# An antibody Fv against a lysozyme inhibitor domain

An asparagine in a target loop sits at the center of this site, between a hydrophobic patch and a group of lysines and arginines. The target is a C-type lysozyme inhibitor domain-containing protein from Cytophagales. All structures and binding effects here, however plausible, are predictions rather than measurements.

Target: MKKLVIAATLCLLVTAAAAQRRKPCDLFGTVYFVKDKLDADFTVYLEETESFADLVVYREDNALYADQRGVWFVTDRLGLAHYRVYVENIKGRADFTIHYTETRSFAGCN

Starting Fv: VH: QVQLQESGAEVMKPGASVKISCKATGYTSTAPGIEWVKQRPGHGLEWIGEIFYNGPLTYYNEKFKGKATFTADTSSNTAYMQLSSLTSEDSAVYYCARWYEEDQYWGQGTTLTVSS VL: DIELTQSPATLSVTPGDSVSLSCRASQSVDDDLHWYQQKSHESPRLLIKYETTLASGIPSRFSGSGSGTDFTLSINSVETEDFGMYFCQQDFVEPFTFGGGTKLEIK

Structure prediction before any mutation:
């Protein structure tokens, strides 16, 4: 699992680092917020203005419903996470920006 | 001009609790996290943790779990740190700090004295 | 926890001297290493962010250098306003940690 997660993470990160970042629109599913950048698959900045965010995120309360782009289920169990995410304090250091919405239909790319 | 304004100095008895505030003025952003730092003479600077208003998302240095509790009021752009079960080891200057547009801003510090 | 070891603990110099302050991390912190100045009764002030970048309003006599584990703050021609405490900090791995500090004082 760690090798497969690293490989999937590496595909996302290699696309961002080597030639082209993976588009944030593709990101949905189960997310775990990590304390260490070394443990993260990608980093985000919590954008205050919805229209400036790369991805508008709706936080679902059931993992089965985190089934389309921009819909995340935040878990407290690392082993269940599809993605490990680190929150940056500086926008220029983050891989991309997100803005939380309370309206599911707003979730997705900007 | 951007400022972080902390609440005033406190003198407390052991066993009490105290709540220190950190109000951001001069800008409208609530996105960057507010960090809390403790400074005692002879012990240097210690990172207590941080809070992001959206979520909220809190991170604590394990050393301060159970001692410090972070909350925030987004509408007033004010962060709070509550320190519980005070002892003389909690006597220190407490700073809040925040990154904004590539610069870092610090509060003026809140001196807490815990004595019987 | 990542330990940051600063040396020397105290540096006594005459204005006009050039000095270097050391910060060593117990493991790599990439370039997530910042330098702060703290004068008596004041809050810390950011000098250098991300190893080498001067913070806004910091004089060019300050510079930072280093690599993953070994970092240096240099002050070219110390001025009287430069005396005080200097701290390094890493924000690569939580808990974020500070070095013990170097006191820069007049000889």
């Amino acid at each position: 699992m760690k090798k497969l997660v690293i490989a999937a993470t590496l595909c996302l990160l290699v696309t961002a680092a080597a030639a082209q970042r993976r588009k944030p629109c593709d990101l949905f599913g189960t997310v775990y917020f990590v304390k260490d950048k070394l443990d993260a698959d990608f980093t985000v900045y919590l954008e205050e203005t919805e229209s400036f965010a790369d991805l508008v995120v709706y936080r679902e309360d059931n993992a089965l419903y985190a089934d389309q782009r921009g819909v995340w289920f935040v878990t407290d169990r690392l082993g269940l996470a599809h993605y490990r995410v680190y929150v940056e304090n500086i926008k220029g250091r983050a891989d991309f920006t997100i803005h939380y919405t309370e309206t599911r239909s707003f979730a997705g790319c900007n | 001009q951007v400022q972080l304004q902390e609440s005033g100095a406190e003198v407390m008895k052991p066993g009490a609790s105290v709540k220190i505030s950190c109000k951001a003025t001069g800008y409208t952003s609530t996105a960057p996290g507010i960090e809390w730092v403790k400074q005692r003479p002879g012990h240097g600077l210690e990172w207590i943790g941080e809070i992001f208003y959206n979520g909220p998302l809190t991170y604590y240095n394990e050393k301060f779990k159970g001692k410090a509790t972070f909350t925030a009021d987004t509408s007033s752009n004010t962060a709070y740190m509550q320190l519980s079960s005070l002892t003389s080891e909690d006597s220190a200057v407490y700073y809040c700090a925040r990154w904004y547009e590539e610069d870092q801003y610090w509060g003026q510090g809140t001196t807490l004295t815990v004595s019987s | 926890d990542i330990e940051l070891t600063q040396s020397p603990a105290t540096l006594s110099v005459t204005p006009g001297d050039s000095v270097s302050l050391s910060c060593r991390a117990s493991q790599s912190v990439d370039d997530d290493l910042h330098w702060y100045q703290q004068k008596s009764h004041e809050s810390p002030r950011l000098l250098i962010k991300y190893e080498t970048t001067l913070a806004s309003g910091i004089p060019s006599r300050f510079s930072g250098s280093g690599s993953g584990t070994d970092f240096t703050l240099s002050i070219n021609s110390v001025e009287t306003e430069d005396f005080g405490m200097y701290f390094c900090q890493q924000d690569f791995v939580e808990p974020f940690t500070f070095g013990g500090g170097t006191k820069l004082e007049i000889k």

Numbering is sequential along each chain, not an antibody scheme. Binder residues are marked heavy or light; all others belong to the target.

## The CDR-H1 edge and nearby loops

How should heavy serine 29 to arginine rank against the starting design? Far below it in predicted binding. Heavy Ser29, in CDR-H1, hydrogen-bonds to Glu48. Arginine could in principle pair with that acid, but the variant has no reliable pose, so the long side chain may not fit.

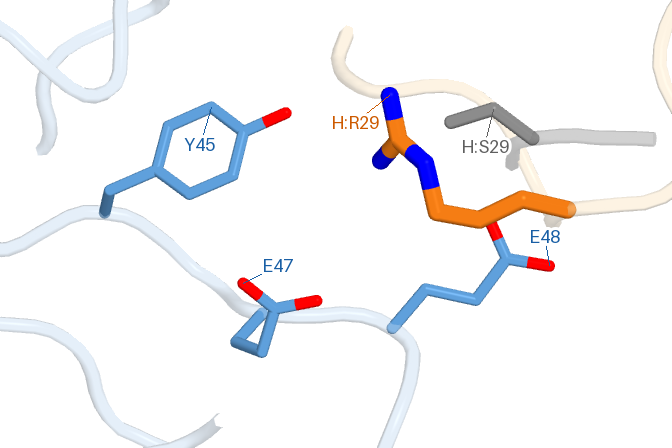
Heavy serine 29 to arginine, overlaid on the earlier pose near Tyr45 and Glu48, with the old side chain gray, the new orange and target residues blue. Only one of the repeated predictions is pictured each time, with dashes for its possible hydrogen bonds; only those that persist from model to model count as bonds in the text.

Which is predicted to bind more strongly, the running best or a variant with heavy alanine 31 to histidine and heavy glutamate 50 to glutamine? The running best, by a wide predicted margin. Heavy Ala31 rests on Tyr45, and heavy Glu50 hydrogen-bonds to Asn89. The variant cannot be placed convincingly; added bulk or lost charge could be responsible.

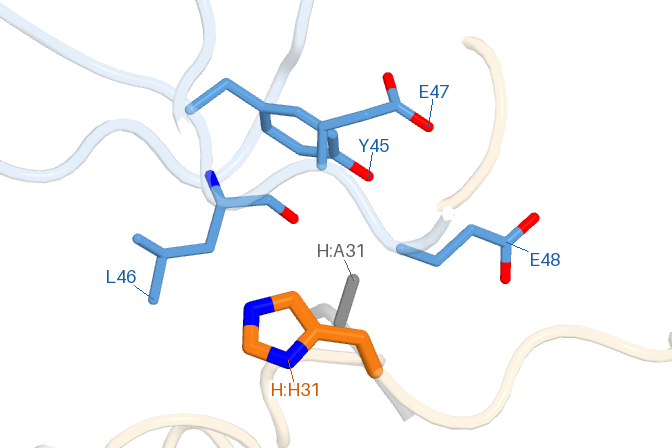
Heavy alanine 31 to histidine, near Tyr45, Leu46 and Glu48.

Is the Fv expected to bind less well with heavy serine 29, light aspartate 32 and light aspartate 91 all changed to glycine? Yes, far less well in the model. No dependable pose emerges. Glycine cannot supply the heavy Ser29 bond to Glu48 or the light Asp32 salt bridges to Lys37 and Arg93; light Asp91 only grazes the target. The starting design remains the running best.

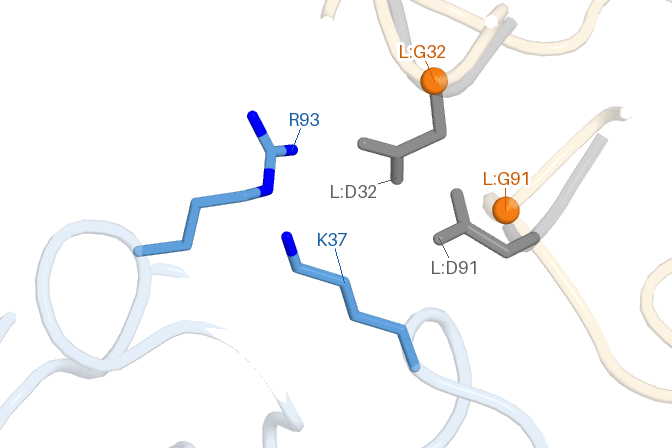
Light aspartates 32 and 91 to glycine, with Lys37 and Arg93.

## CDR-L3 and CDR-H2 around Lys35

Is the binder improved by light glutamate 94 to threonine? It appears so, with a large predicted gain. This CDR-L3 position lies against Lys35 and makes a backbone hydrogen bond to Asp36. Threonine keeps both and adds another hydrogen bond to Asp36, so a neutral hydroxyl probably suits that acid better than a second carboxylate does. Heavy Lys65 also no longer sits close to the like-charged Lys35. The swap is kept.

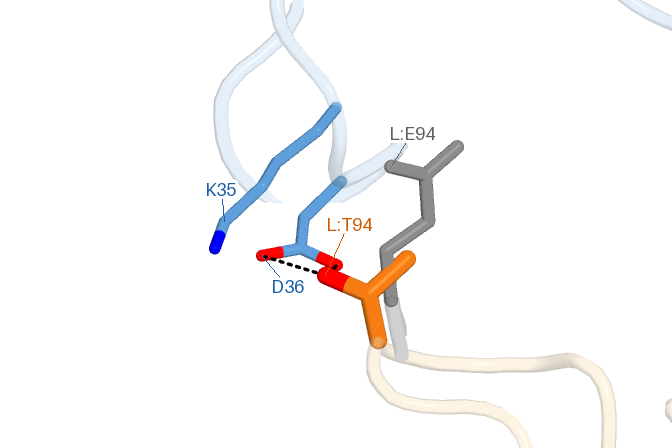
Light glutamate 94 to threonine, beside Lys35 and Asp36.

Is modelled binding worse with heavy glycine 55 to valine, light aspartate 32 to glutamate, light glutamate 51 to alanine and light phenylalanine 92 to leucine? No, it is predicted to be better. Where glycine only brushes Arg59, heavy Val55 packs against Phe33, Leu46 and Val87 and makes backbone hydrogen bonds to Arg59 and Tyr100. Light Glu32 keeps the salt bridges, light Leu92 still meets Lys37 and Leu38, and light 51 stays out of contact. Covering the hydrophobic patch is a plausible cause, though no swap is isolated. All four carry forward.

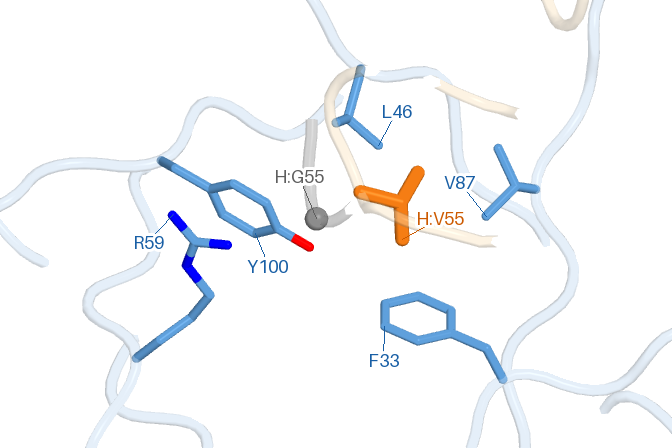
Heavy glycine 55 to valine, among Phe33, Leu46, Arg59, Val87 and Tyr100.

Would heavy alanine 31 to methionine, heavy leucine 57 to valine, heavy threonine 58 to arginine and light threonine 94 to serine leave binding unaffected? No, predicted binding drops sharply. In the running best, heavy Ala31 touches Tyr45 and Leu46, heavy Leu57 covers Phe33 and Val87, light Thr94 bonds to Asp36, and heavy Thr58 has no lasting contact. Without a trustworthy pose, the cause stays open.

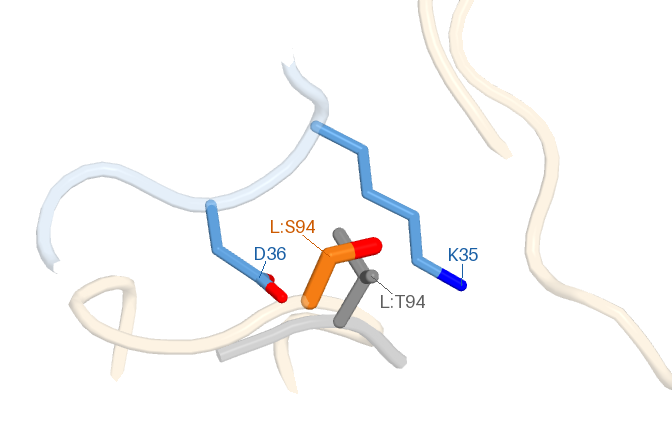
Light threonine 94 to serine, near Lys35 and Asp36.

Where does a variant with heavy proline 32 to isoleucine, heavy glycine 33 to aspartate and heavy phenylalanine 52 to isoleucine rank? Above the running best in predicted binding. Heavy 32 loses its faint contacts, heavy 33 its backbone bond to Asn89, and heavy Ile52 keeps Val87 but leaves Asn89. Those losses do not explain a gain. The benefit may be indirect, since heavy Glu50 now forms a salt bridge with Lys35 and heavy Asn54 makes a backbone bond to Arg59. All three swaps are kept.

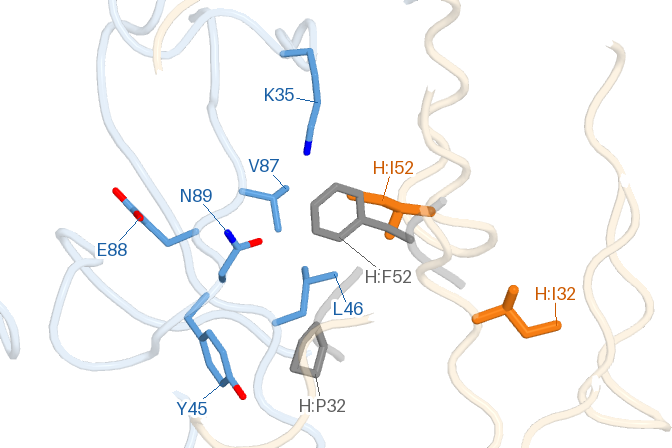
Heavy phenylalanine 52 and proline 32 to isoleucine, with Tyr45, Val87 and Asn89.

Which is expected to bind more strongly, the running best or a variant with heavy isoleucine 52 to valine, heavy leucine 57 to phenylalanine and light phenylalanine 96 to tryptophan? The running best is predicted to be far stronger. The shorter heavy Val52 no longer reaches Val87, heavy Phe57 keeps Phe33 but loses Lys35, and light Trp96 still lies on Lys35. A bond from light Asp91 to Asn89 also goes, suggesting that the resized side chains unsettle the wider fit.

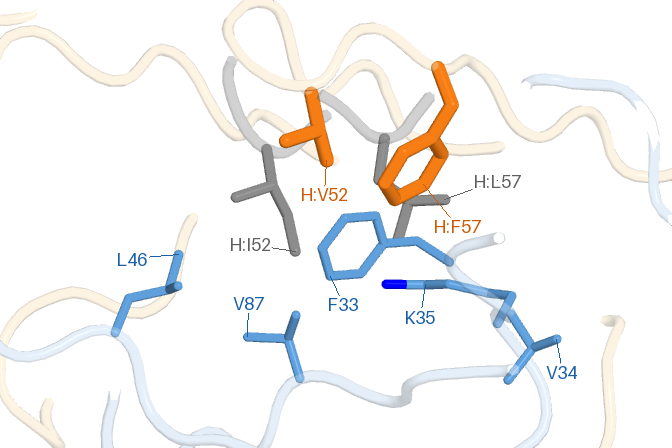
Heavy leucine 57 to phenylalanine and isoleucine 52 to valine, with Phe33, Lys35 and Val87.

## Around Asn89 and the flanking patches

Is the Fv predicted to bind less well with heavy serine 29 to glycine, heavy isoleucine 52 to tyrosine, light aspartate 31 to histidine and light leucine 92 to isoleucine? Yes, the computed loss is large. The original residues hold, respectively, Glu48, Val87, Arg93 through a salt bridge, and Lys37 and Leu38. The variant finds no credible pose, so no single swap can be blamed.

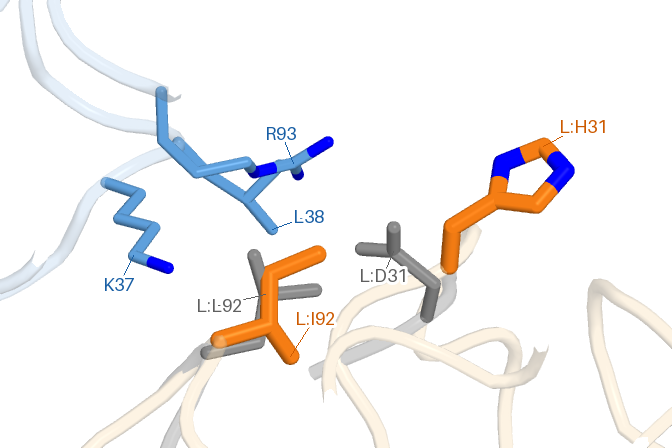
Light leucine 92 to isoleucine and aspartate 31 to histidine, with Lys37, Leu38 and Arg93.

Is the binder improved by light tyrosine 50 to serine and light phenylalanine 96 to tryptophan? It appears not; modelled binding worsens greatly. Light Tyr50, in CDR-L2, hydrogen-bonds to Asn89 while lying against Ile90 and Arg93. Serine seems too short for either job and merely skims Arg93. Light Trp96 leaves Lys35, and the heavy Glu50 salt bridge is lost.

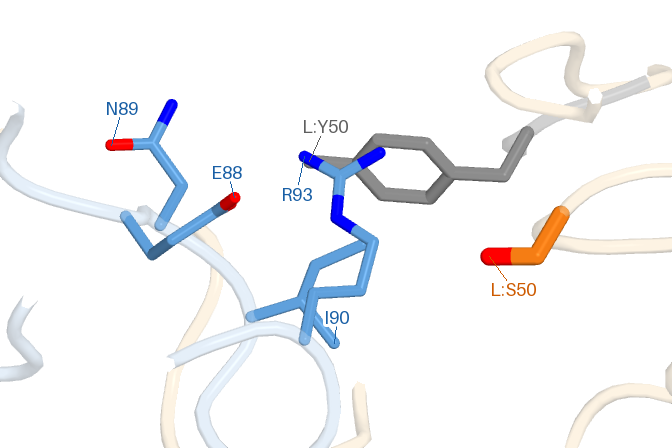
Light tyrosine 50 to serine, beside Asn89, Ile90 and Arg93.

Is computed binding worse with light aspartate 91 to threonine and light threonine 94 to serine? Yes, far worse by prediction. Light 91 gives up its hydrogen bond to Asn89. Light Ser94 keeps only the backbone bond to Asp36, losing the other bond and the packing. Threonine's methyl group may help position its hydroxyl, though either swap could drive the loss.

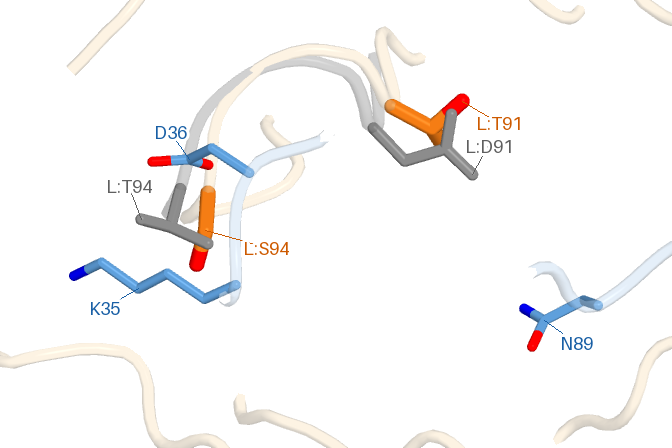
Light threonine 94 to serine and aspartate 91 to threonine, with Lys35, Asp36 and Asn89.

Would heavy valine 55 to tryptophan leave binding unaffected? No, computed binding falls steeply. Valine packs on Phe33 and makes a backbone bond to Tyr100, whereas tryptophan holds no stable contact. Bonds to Glu48 and Asn89 vanish elsewhere, suggesting that the large ring does not fit and shifts the Fv.

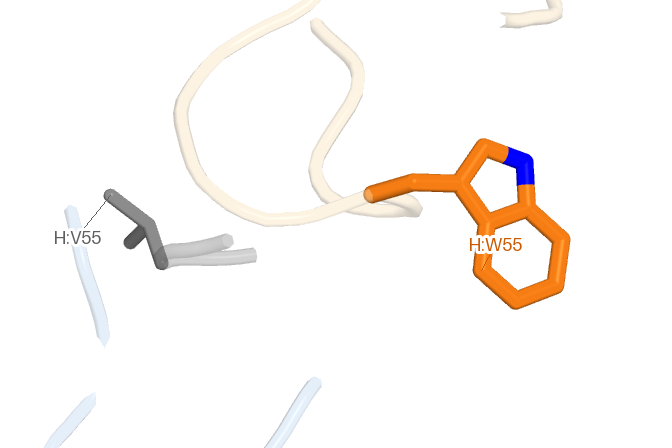
Heavy valine 55 to tryptophan, with the old binder overlaid on the new pose and no target residue close enough to draw.

How should light tyrosine 50 to tryptophan rank? Far below the running best in predicted binding. Tryptophan still covers Ile90 and Arg93, but the hydrogen bond to Asn89 goes, as does the heavy Glu50 salt bridge. Together with the serine variant, this suggests that the position needs both a ring and a hydroxyl at its tip.

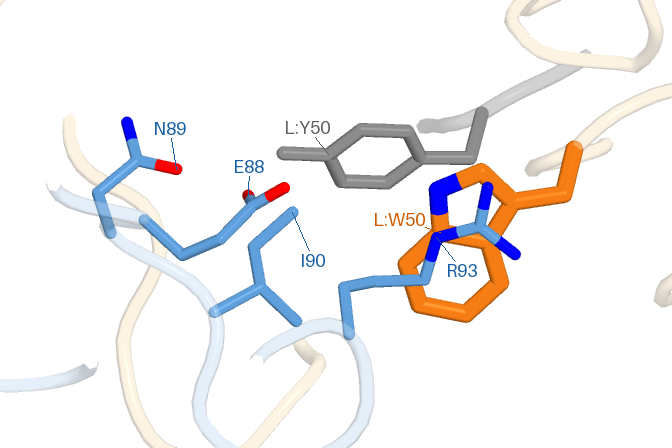
Light tyrosine 50 to tryptophan, beside Asn89, Ile90 and Arg93.

Which has the stronger predicted binding, the running best or a variant with heavy glutamate 102 to methionine and light glutamate 32 to aspartate? Neither; the predictions look equivalent. Heavy 102, in CDR-H3, touches Ile90 either way. Light Asp32 keeps both salt bridges and avoids glutamate's close approach to Glu88, so charge seems to matter more than length here. The running best stays.

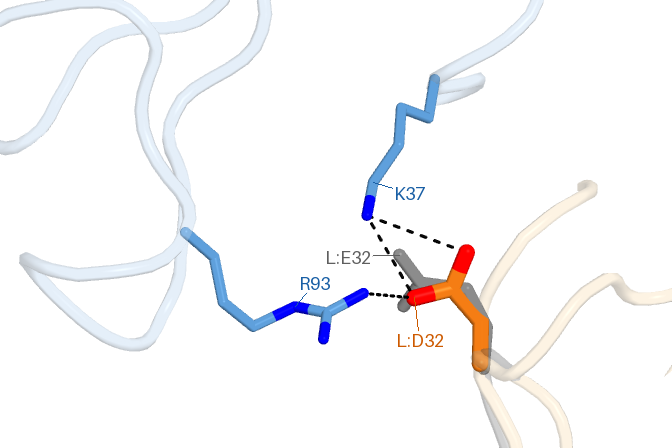
Light glutamate 32 to aspartate, with Lys37 and Arg93.

Is the Fv expected to bind less well with heavy tryptophan 99 to threonine and light aspartate 91 to alanine? Yes, much less well in the model. Heavy Thr99 still touches Asn89 and Ile90, though it is a much smaller residue. Light Ala91 cannot bond to Asn89, and light Tyr50 loses its bond there too, so the network around this asparagine appears to loosen.

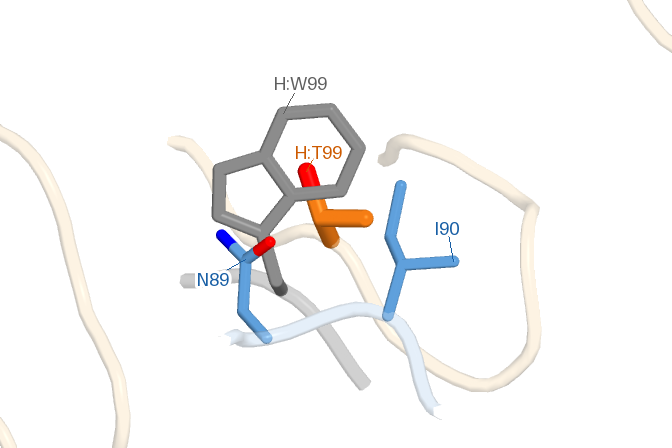
Heavy tryptophan 99 to threonine, against Asn89 and Ile90.

## The basic patch and the CDR-H2 tip

Is the binder improved by light glutamate 32 to leucine, light tyrosine 50 to asparagine and light leucine 92 to arginine? It appears not; predicted binding is far weaker. No pose is well supported. The swaps remove the acid that pairs with Lys37 and Arg93, take the ring off Ile90 and put a positive charge where leucine meets Lys37. Any of these could hurt.

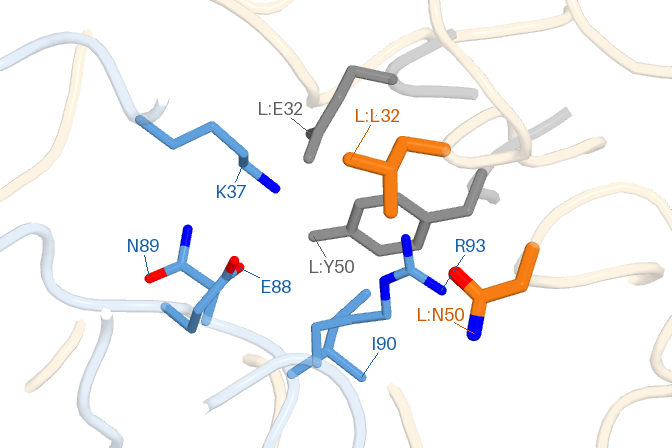
Light tyrosine 50 to asparagine and glutamate 32 to leucine, with Lys37, Asn89, Ile90 and Arg93.

Is modelled binding worse with heavy asparagine 54 to valine and light aspartate 30 to glutamate? No, it is predicted to be better. Heavy Val54 keeps the backbone bond to Arg59 and adds packing against Tyr100, while light 30 only grazes Leu38 before and after. The new nonpolar contact is the likelier cause, although the swaps are untested separately. Both are kept.

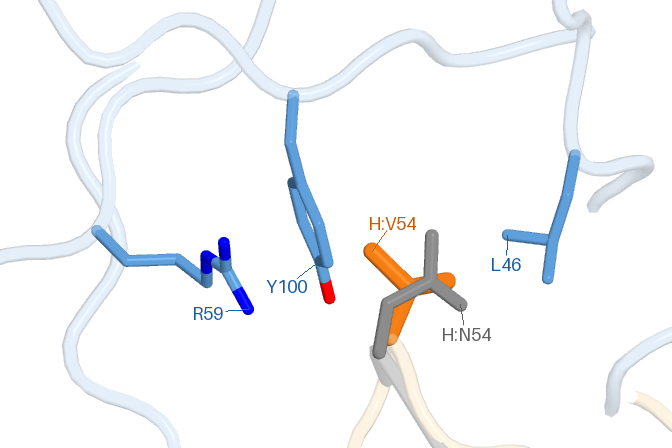
Heavy asparagine 54 to valine, near Leu46, Arg59 and Tyr100.

## What the target asks of a binder

This variant is the overall best, with a confidently modelled interface and far stronger predicted binding than the start.

Final Fv: VH: QVQLQESGAEVMKPGASVKISCKATGYTSTAIDIEWVKQRPGHGLEWIGEIIYVVPLTYYNEKFKGKATFTADTSSNTAYMQLSSLTSEDSAVYYCARWYEEDQYWGQGTTLTVSS VL: DIELTQSPATLSVTPGDSVSLSCRASQSVEDELHWYQQKSHESPRLLIKYATTLASGIPSRFSGSGSGTDFTLSINSVETEDFGMYFCQQDLVTPFTFGGGTKLEIK

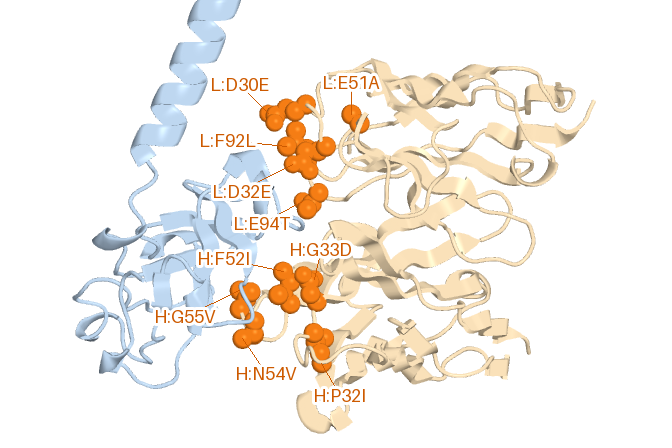
The final complex, with the target pale blue, the binder pale orange and side chains that differ from the start as orange spheres.

The predictions favor moderately sized aliphatic side chains at heavy 52, 54, 55 and 57, covering Phe33, Leu46, Val87 and Tyr100. They favor acids facing the basic residues: heavy 50 toward Lys35, light 31 toward Arg93, and aspartate or glutamate at light 32 toward Lys37 and Arg93. Around Asn89 and Ile90, the best design keeps light Tyr50, light Asp91 and heavy Trp99. Small hydroxyl residues suit the target's acids, with light Thr94 at Asp36 and heavy Ser29 at Glu48.

The clearest things to avoid, each tested alone, are arginine at heavy 29, tryptophan at heavy 55 or light 50, and glutamate at light 94. Removing the light-chain acids at 31, 32 or 91 also looks risky, though that evidence comes only from combined swaps.